Q: A tryptophan sits in a loop at the binding site on our target, bacterial thioredoxin. The target's sequence is: MGQLTQITDAVFETEISGDTPVLVDFWAEWCGPCRMVAPVLEQIAVEQSGRIRIVKLNVDENQHTPMHFGVTGIPTMILFKDGQMVERIVGFLPKPQLLKRLEPHLPAVEATEAARKTA

The starting design, a 79-residue minibinder, is: DEEKMIEIMQEYNEEMERLGKEFEEALENGDKEAIMEVLGKILEHYERAKKVLPEDYADSIYKIMKMLQKLAMEKFKNQ

Computed backbone of the complex, before any changes:
């Protein structure tokens, strides 16, 4: 399962409503390429701690959210910022390419460090 | 050829992104005919993928399509 938090349809709206961008990884046990994505996402979660939250949603167990956002294939990663979809990424991407898609939407390192100090 | 396979998969993933957006828009509008049309396009995409891409890639498209089809039918049955 990896180190990333699993979320459900029931808590989805709450999970994407914070001040930090949330990347949601839509996956299933039967999805081979989804297993290739997991270690990349785990690395990003550690390296970009405080700039992005990364969570997973199992599409076999939670079918309403994937339908609502038009998840037509997995893995699909959707980045939410301020409760709004700002990126849709279908399929495996190597870590550098994935970061390139995400980086424009993440808070600056300076802002993240200031927030950490005041917490 | 591994490089060729990767390029083909990328093209198929891009089509799935487009179909996902189209499905989302059709669902938001409550447009049953558009939803059924997108599901048909996904089925055609699956049939093409099945012939040229790894079996697990095509199988994943089919499984998601069946899930979406079931949920869409339930949505419009209750309207």
């Amino acid at each position: 399962m990896g180190q990333l938090t699993q979320i459900t349809d029931a808590v989805f709206e709450t999970e994407i409503s914070g001040d930090t961008p949330v990347l949601v990884d839509f996956w299933a046990e039967w999805c081979g390429p989804c297993r290739m994505v997991a270690p990349v996402l785990e690395q990003i979660a550690v390296e970009q701690s405080g700039r992005i939250r990364i969570v997973k949603l199992n599409v076999d167990e939670n079918q309403h959210t994937p339908m609502h956002f038009g998840v037509t294939g997995i893995p699909t990663m959707i980045l939410f910022k301020d409760g709004q979809m700002v990126e849709r990424i279908v399929g495996f991407l190597p870590k550098p390419q994935l970061l390139k898609r995400l980086e424009p939407h993440l808070p600056a390192v300076e802002a993240t460090e200031a927030a950490r100090k005041t917490a | 050829d591994e490089e060729k396979m990767i390029e083909i998969m990328q093209e198929y993933n891009e089509e799935m992104e487009r179909l996902g957006k189209e499905f989302e828009e059709a669902l938001e509008n409550g447009d049953k005919e558009a939803i059924m049309e997108v599901l048909g396009k996904i089925l055609e995409h699956y049939e093409r993928a099945k012939k040229v891409l790894p079996e697990d890639y095509a199988d994943s498209i089919y499984k998601i399509m069946k899930m979406l089809q079931k949920l869409a039918m339930e949505k419009f049955k209750n309207q």

How are the candidates judged?

A: Each is compared with the template, the best design so far. All structures and binding outcomes are predictions, with no measurements behind them.

Q: What should the binder substitution L68->Y do to binding?

A: Probably weaken it greatly. L68, on helix 3, rests against the target's M67 and T72, and with tyrosine no reliable complex emerges. The ring may be too bulky there.

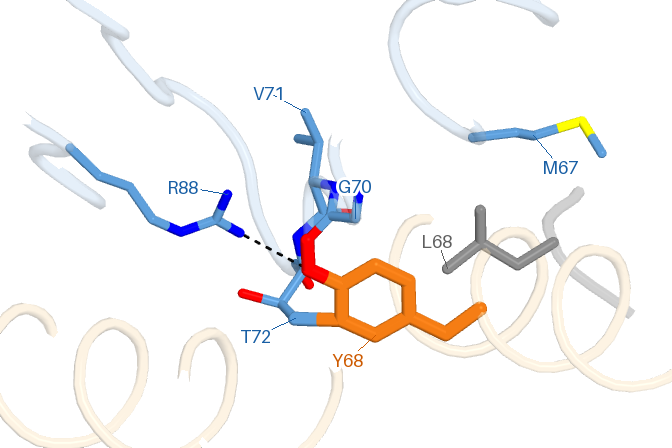
L68->Y near target M67, T72 and R88, with the old side chain gray, the new one orange and target residues blue. Only one of the repeated predictions is pictured each time, with dashes for its possible hydrogen bonds; the description keeps to bonds found in a majority of the models.

Q: Where does a candidate with E17->N, K63->H and L68->S stand?

A: Far behind the template in predicted binding. E17 touches target R88 and V90 and hydrogen-bonds to V90's backbone, K63 lies against target W30, and L68 supplies nonpolar packing. The candidate has no dependable placement, and no single substitution can be blamed.

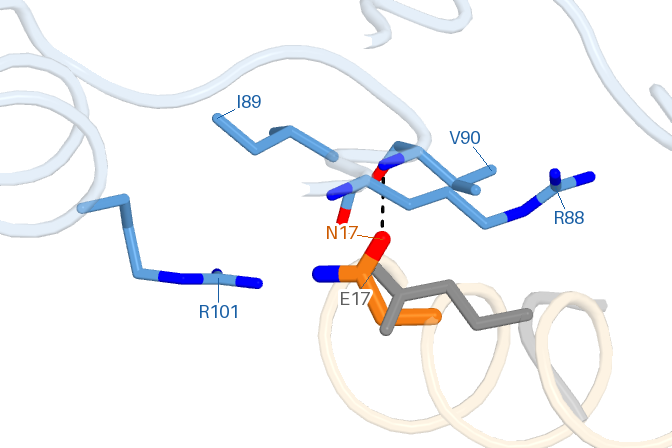
E17->N beside target R88, I89, V90 and R101.

Q: Is combining N13->Q, S60->A and I64->L an improvement or a regression?

A: A large predicted regression. In the template, N13 meets the target at V90, S60 at W30, and I64 at W30, T72 and I74. These chemically mild changes together leave the docking uncertain, suggesting that exact shape matters somewhere among them.

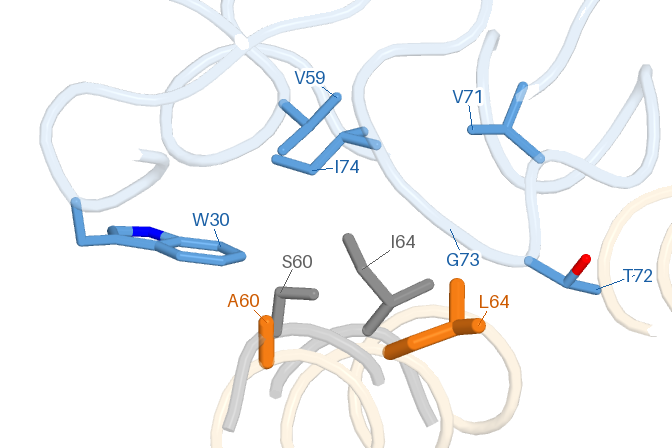
I64->L and S60->A, laid onto the template's pose, near target W30, T72 and I74.

Q: What would you expect from K70->R?

A: Probably stronger binding, so it becomes the template. K70, on helix 3, has no lasting contact, whereas arginine hydrogen-bonds to target Q63, plausibly through its longer reach and broad, donor-rich tip. Binder E17 also gains packing against target I89.

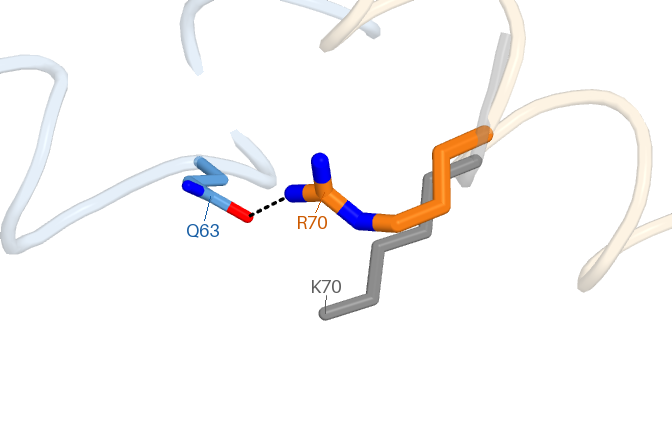
K70->R beside target Q63.

Q: Where does E24->Q stand against that template?

A: Ahead in the predictions, and it is carried forward. This helix 1 position stays against target F69, while its salt bridge to target R88 becomes a hydrogen bond. A neutral amide may be easier to bury beside an aromatic ring than a charge.

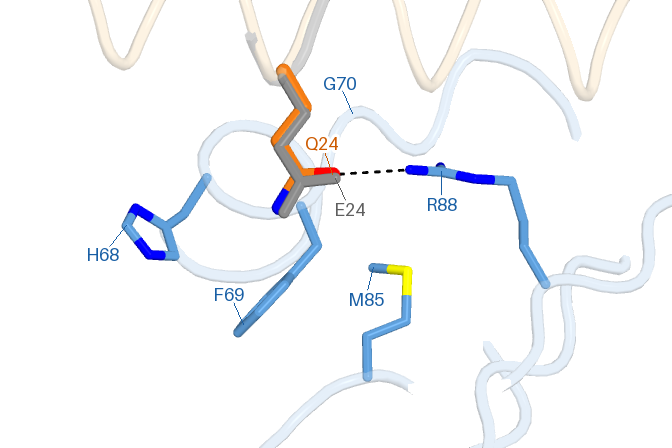
E24->Q beside target F69 and R88.

Q: Is M16->L a step forward or back?

A: Forward, as modelled, and it joins the template. Leucine, on helix 1, keeps methionine's packing and backbone hydrogen bond with target T72 and also reaches target V90. Its branched shape may fill that space better, although binder L27 loses contact with target H68.

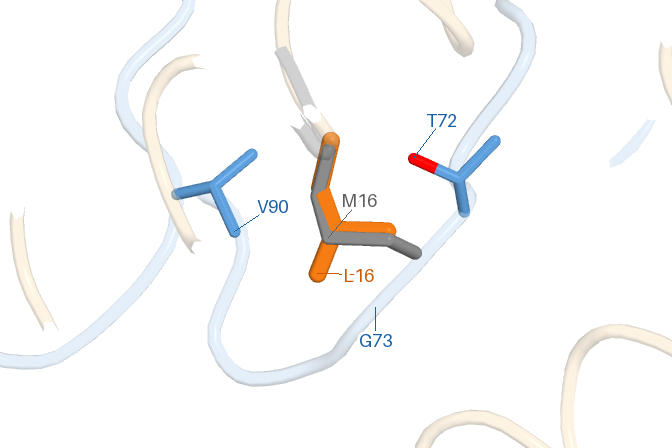
M16->L near target T72, G73 and V90.

Q: What should D1->S, K21->D and S60->D do together?

A: Probably strengthen binding, and all three are kept. Position 1, in a loop, has no stable contact either way, and position 60 stays against target W30. On helix 1, K21 only grazes target R88, whereas aspartate forms a salt bridge with it. Replacing a like charge with an opposite one could explain the gain, but no candidate isolates it.

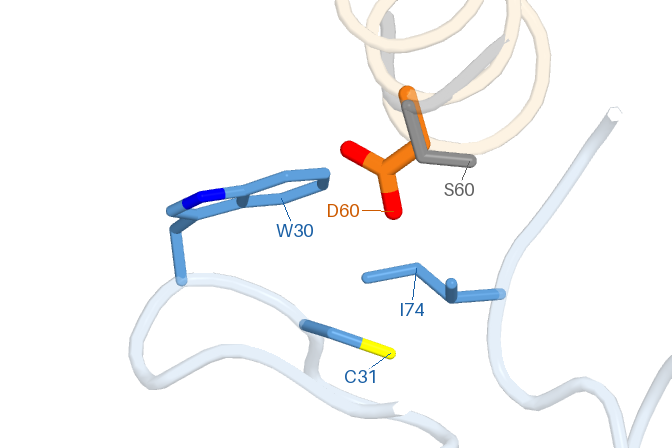
S60->D near target W30, C31 and I74.

Q: How does E74->L compare with the template?

A: It is predicted to fall far behind. E74, on helix 3, has no persistent target contact, yet with leucine the binder cannot be placed reliably. The contacts do not explain this.

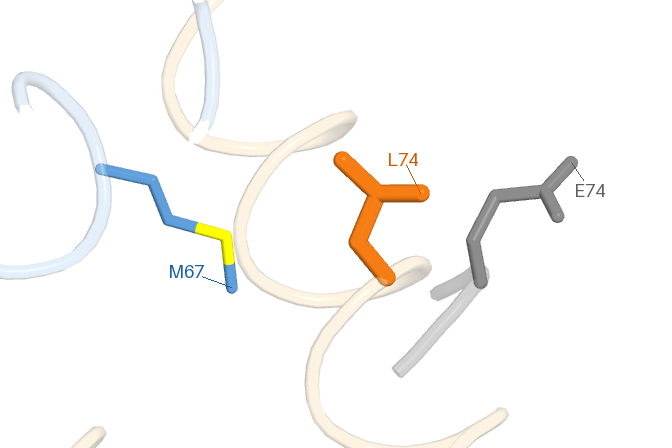
E74->L, laid onto the template's pose, near target M67.

Q: Is L68->R a gain or a loss?

A: A large computed loss. Leucine's fit against target M67 and T72 gives way to an uncertain complex. As with tyrosine, the likely lesson is that this spot suits a compact, nonpolar side chain.

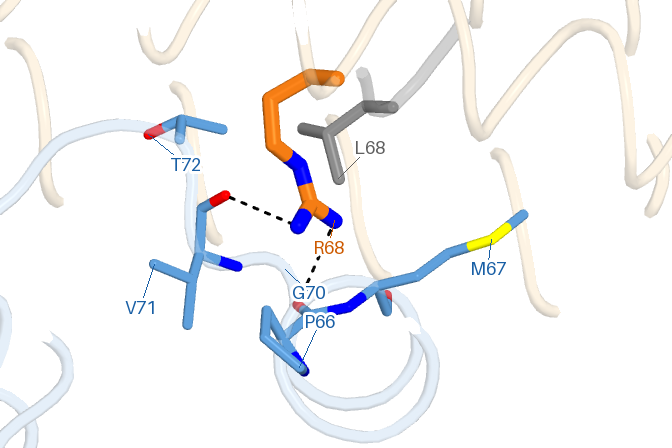
L68->R near target P66, M67 and T72.

Q: Would Y46->K change binding at all?

A: Probably not, so the template stays. Neither residue at this helix 2 position steadily touches the target. Binder L16 loses its packing on target T72, at no evident cost.

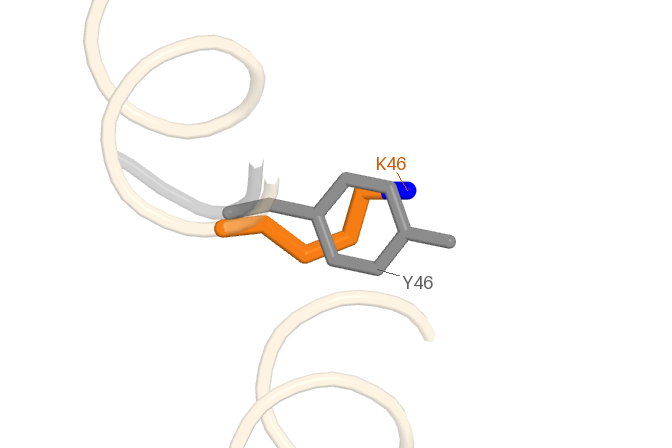
Y46->K, with no target residue close enough to draw.

Q: Where does N78->Q land?

A: About level in predicted binding, and it is not adopted. Neither amide, at the end of helix 3, engages the target. Elsewhere, binder Q10 loses its hydrogen bond to target Q97.

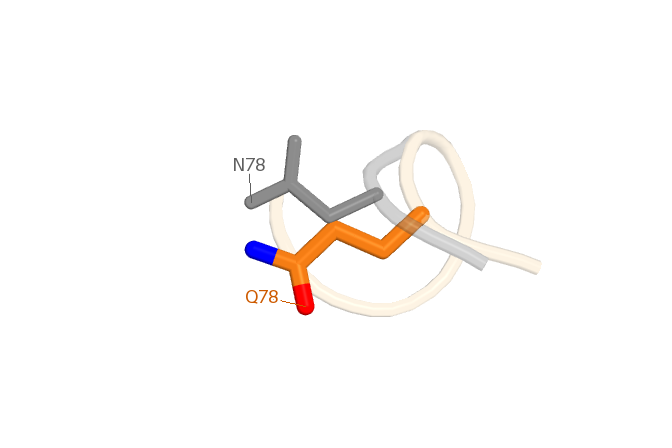
N78->Q, with no target residue within drawing range.

Q: Is G40->K an improvement or a regression?

A: Neither; it is computed to be on par, and glycine stays. This helix 2 position lacks a regular target partner before and after.

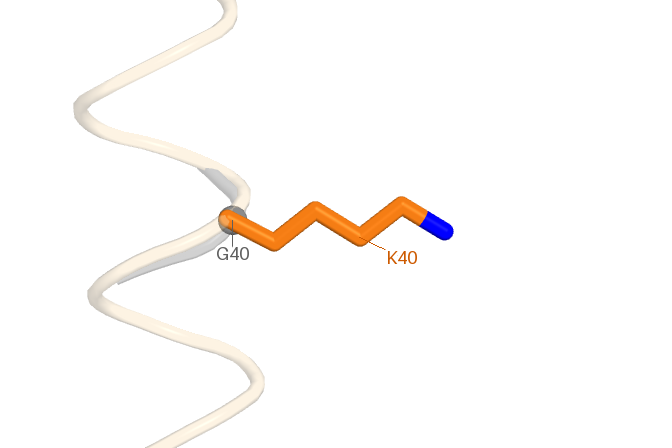
G40->K, with no target residue near enough to show.

Q: What effect do you expect from Q10->L?

A: Probably none, leaving the template unchanged. On helix 1, a hydrogen bond to target Q97 is traded for a glancing touch on target L93, so that bond appears dispensable.

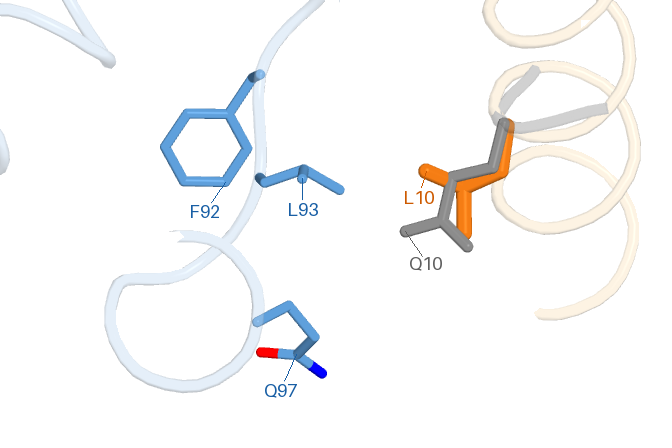
Q10->L near target F92, L93 and Q97.

Q: Where does K63->F stand?

A: Far behind, by prediction. Both side chains lie against target W30 from helix 3, so the contacts offer no explanation. Putting an aromatic ring beside a tryptophan does not automatically help.

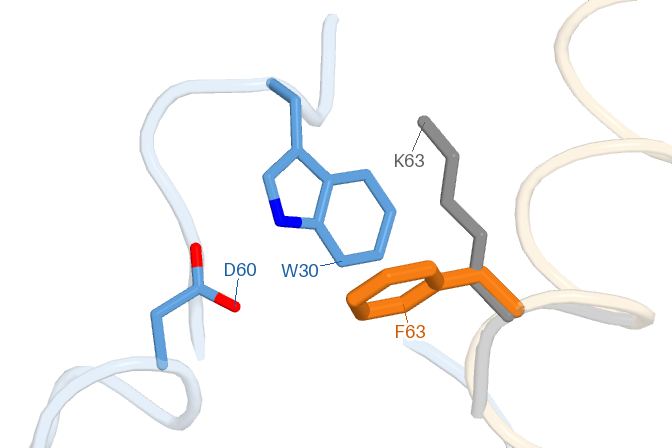
K63->F beside the target's W30 and D60.

Q: Is Q24->L better or worse for binding?

A: Worse, as modelled. Leucine still meets target F69 but cannot hydrogen-bond to target R88, and binder Q10's bond to target Q97 also goes. Taken with glutamate, this suggests that position 24 prefers a neutral but polar side chain.

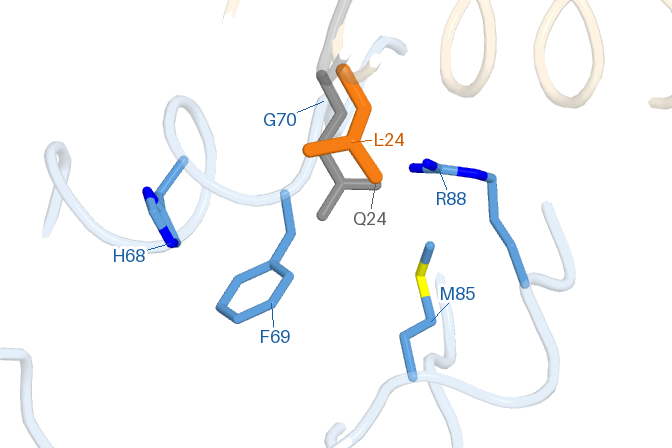
Q24->L beside target F69 and R88.

Q: What should L16->Q do?

A: Probably weaken binding sharply. Glutamine adds hydrogen bonds to target T72 and still touches target V90, but no longer packs against T72. Binder Q10 also loses its bond to target Q97, and binder E17 its contact with target I89. Extra hydrogen bonds apparently cannot replace a nonpolar fit here, perhaps because the amide must shed water to make them.

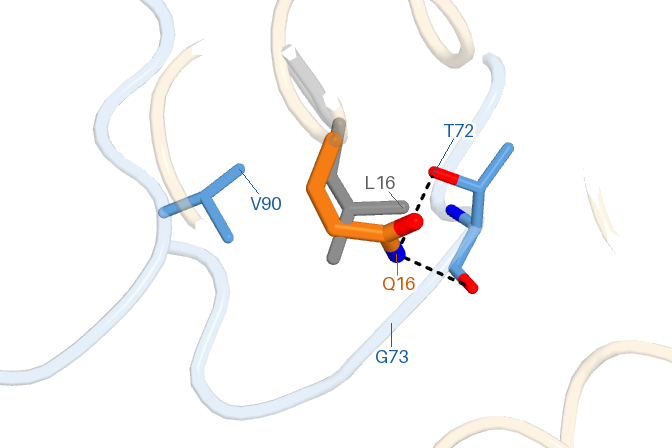
L16->Q near target T72, G73 and V90.

Q: Which design is best overall?

A: The template carrying D1->S, M16->L, K21->D, E24->Q, S60->D and K70->R. It is predicted to bind far better than the start, with a confidently modelled interface. Its sequence is: SEEKMIEIMQEYNEELERLGDEFQEALENGDKEAIMEVLGKILEHYERAKKVLPEDYADDIYKIMKMLQRLAMEKFKNQ

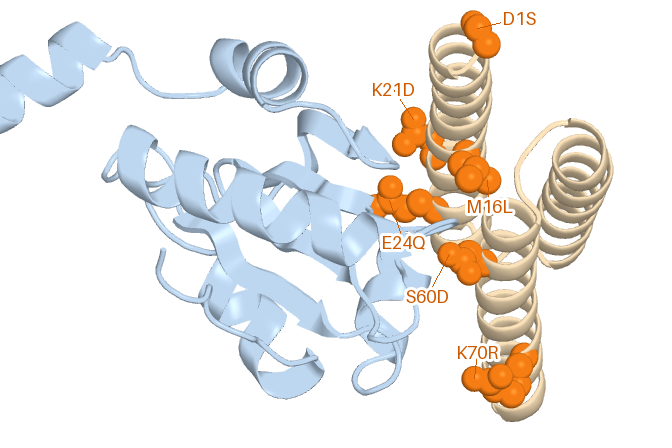
The whole final complex, with the target pale blue, the binder pale orange and side chains that differ from the start as orange spheres.

Q: So what does this target want from a binder?

A: The predictions favor an interface carried by helices 1 and 3, with aliphatic side chains around target T72. Binder L16 also reaches the target at V90, L68 at M67, and I64 at W30 and I74, though I64 is never changed alone.

Around that core they favor polar partners: neutral Q24 for target F69 and R88, and R70 for target Q63. The acidic D21 at target R88 and E17 at target V90 and R101 fit this picture, though their individual contributions are unresolved.

They disfavor tyrosine or arginine at binder position 68, glutamine at 16, and nonpolar replacements like those tried for Q24, K63 and E74, even where the original residue makes no steady contact with the target.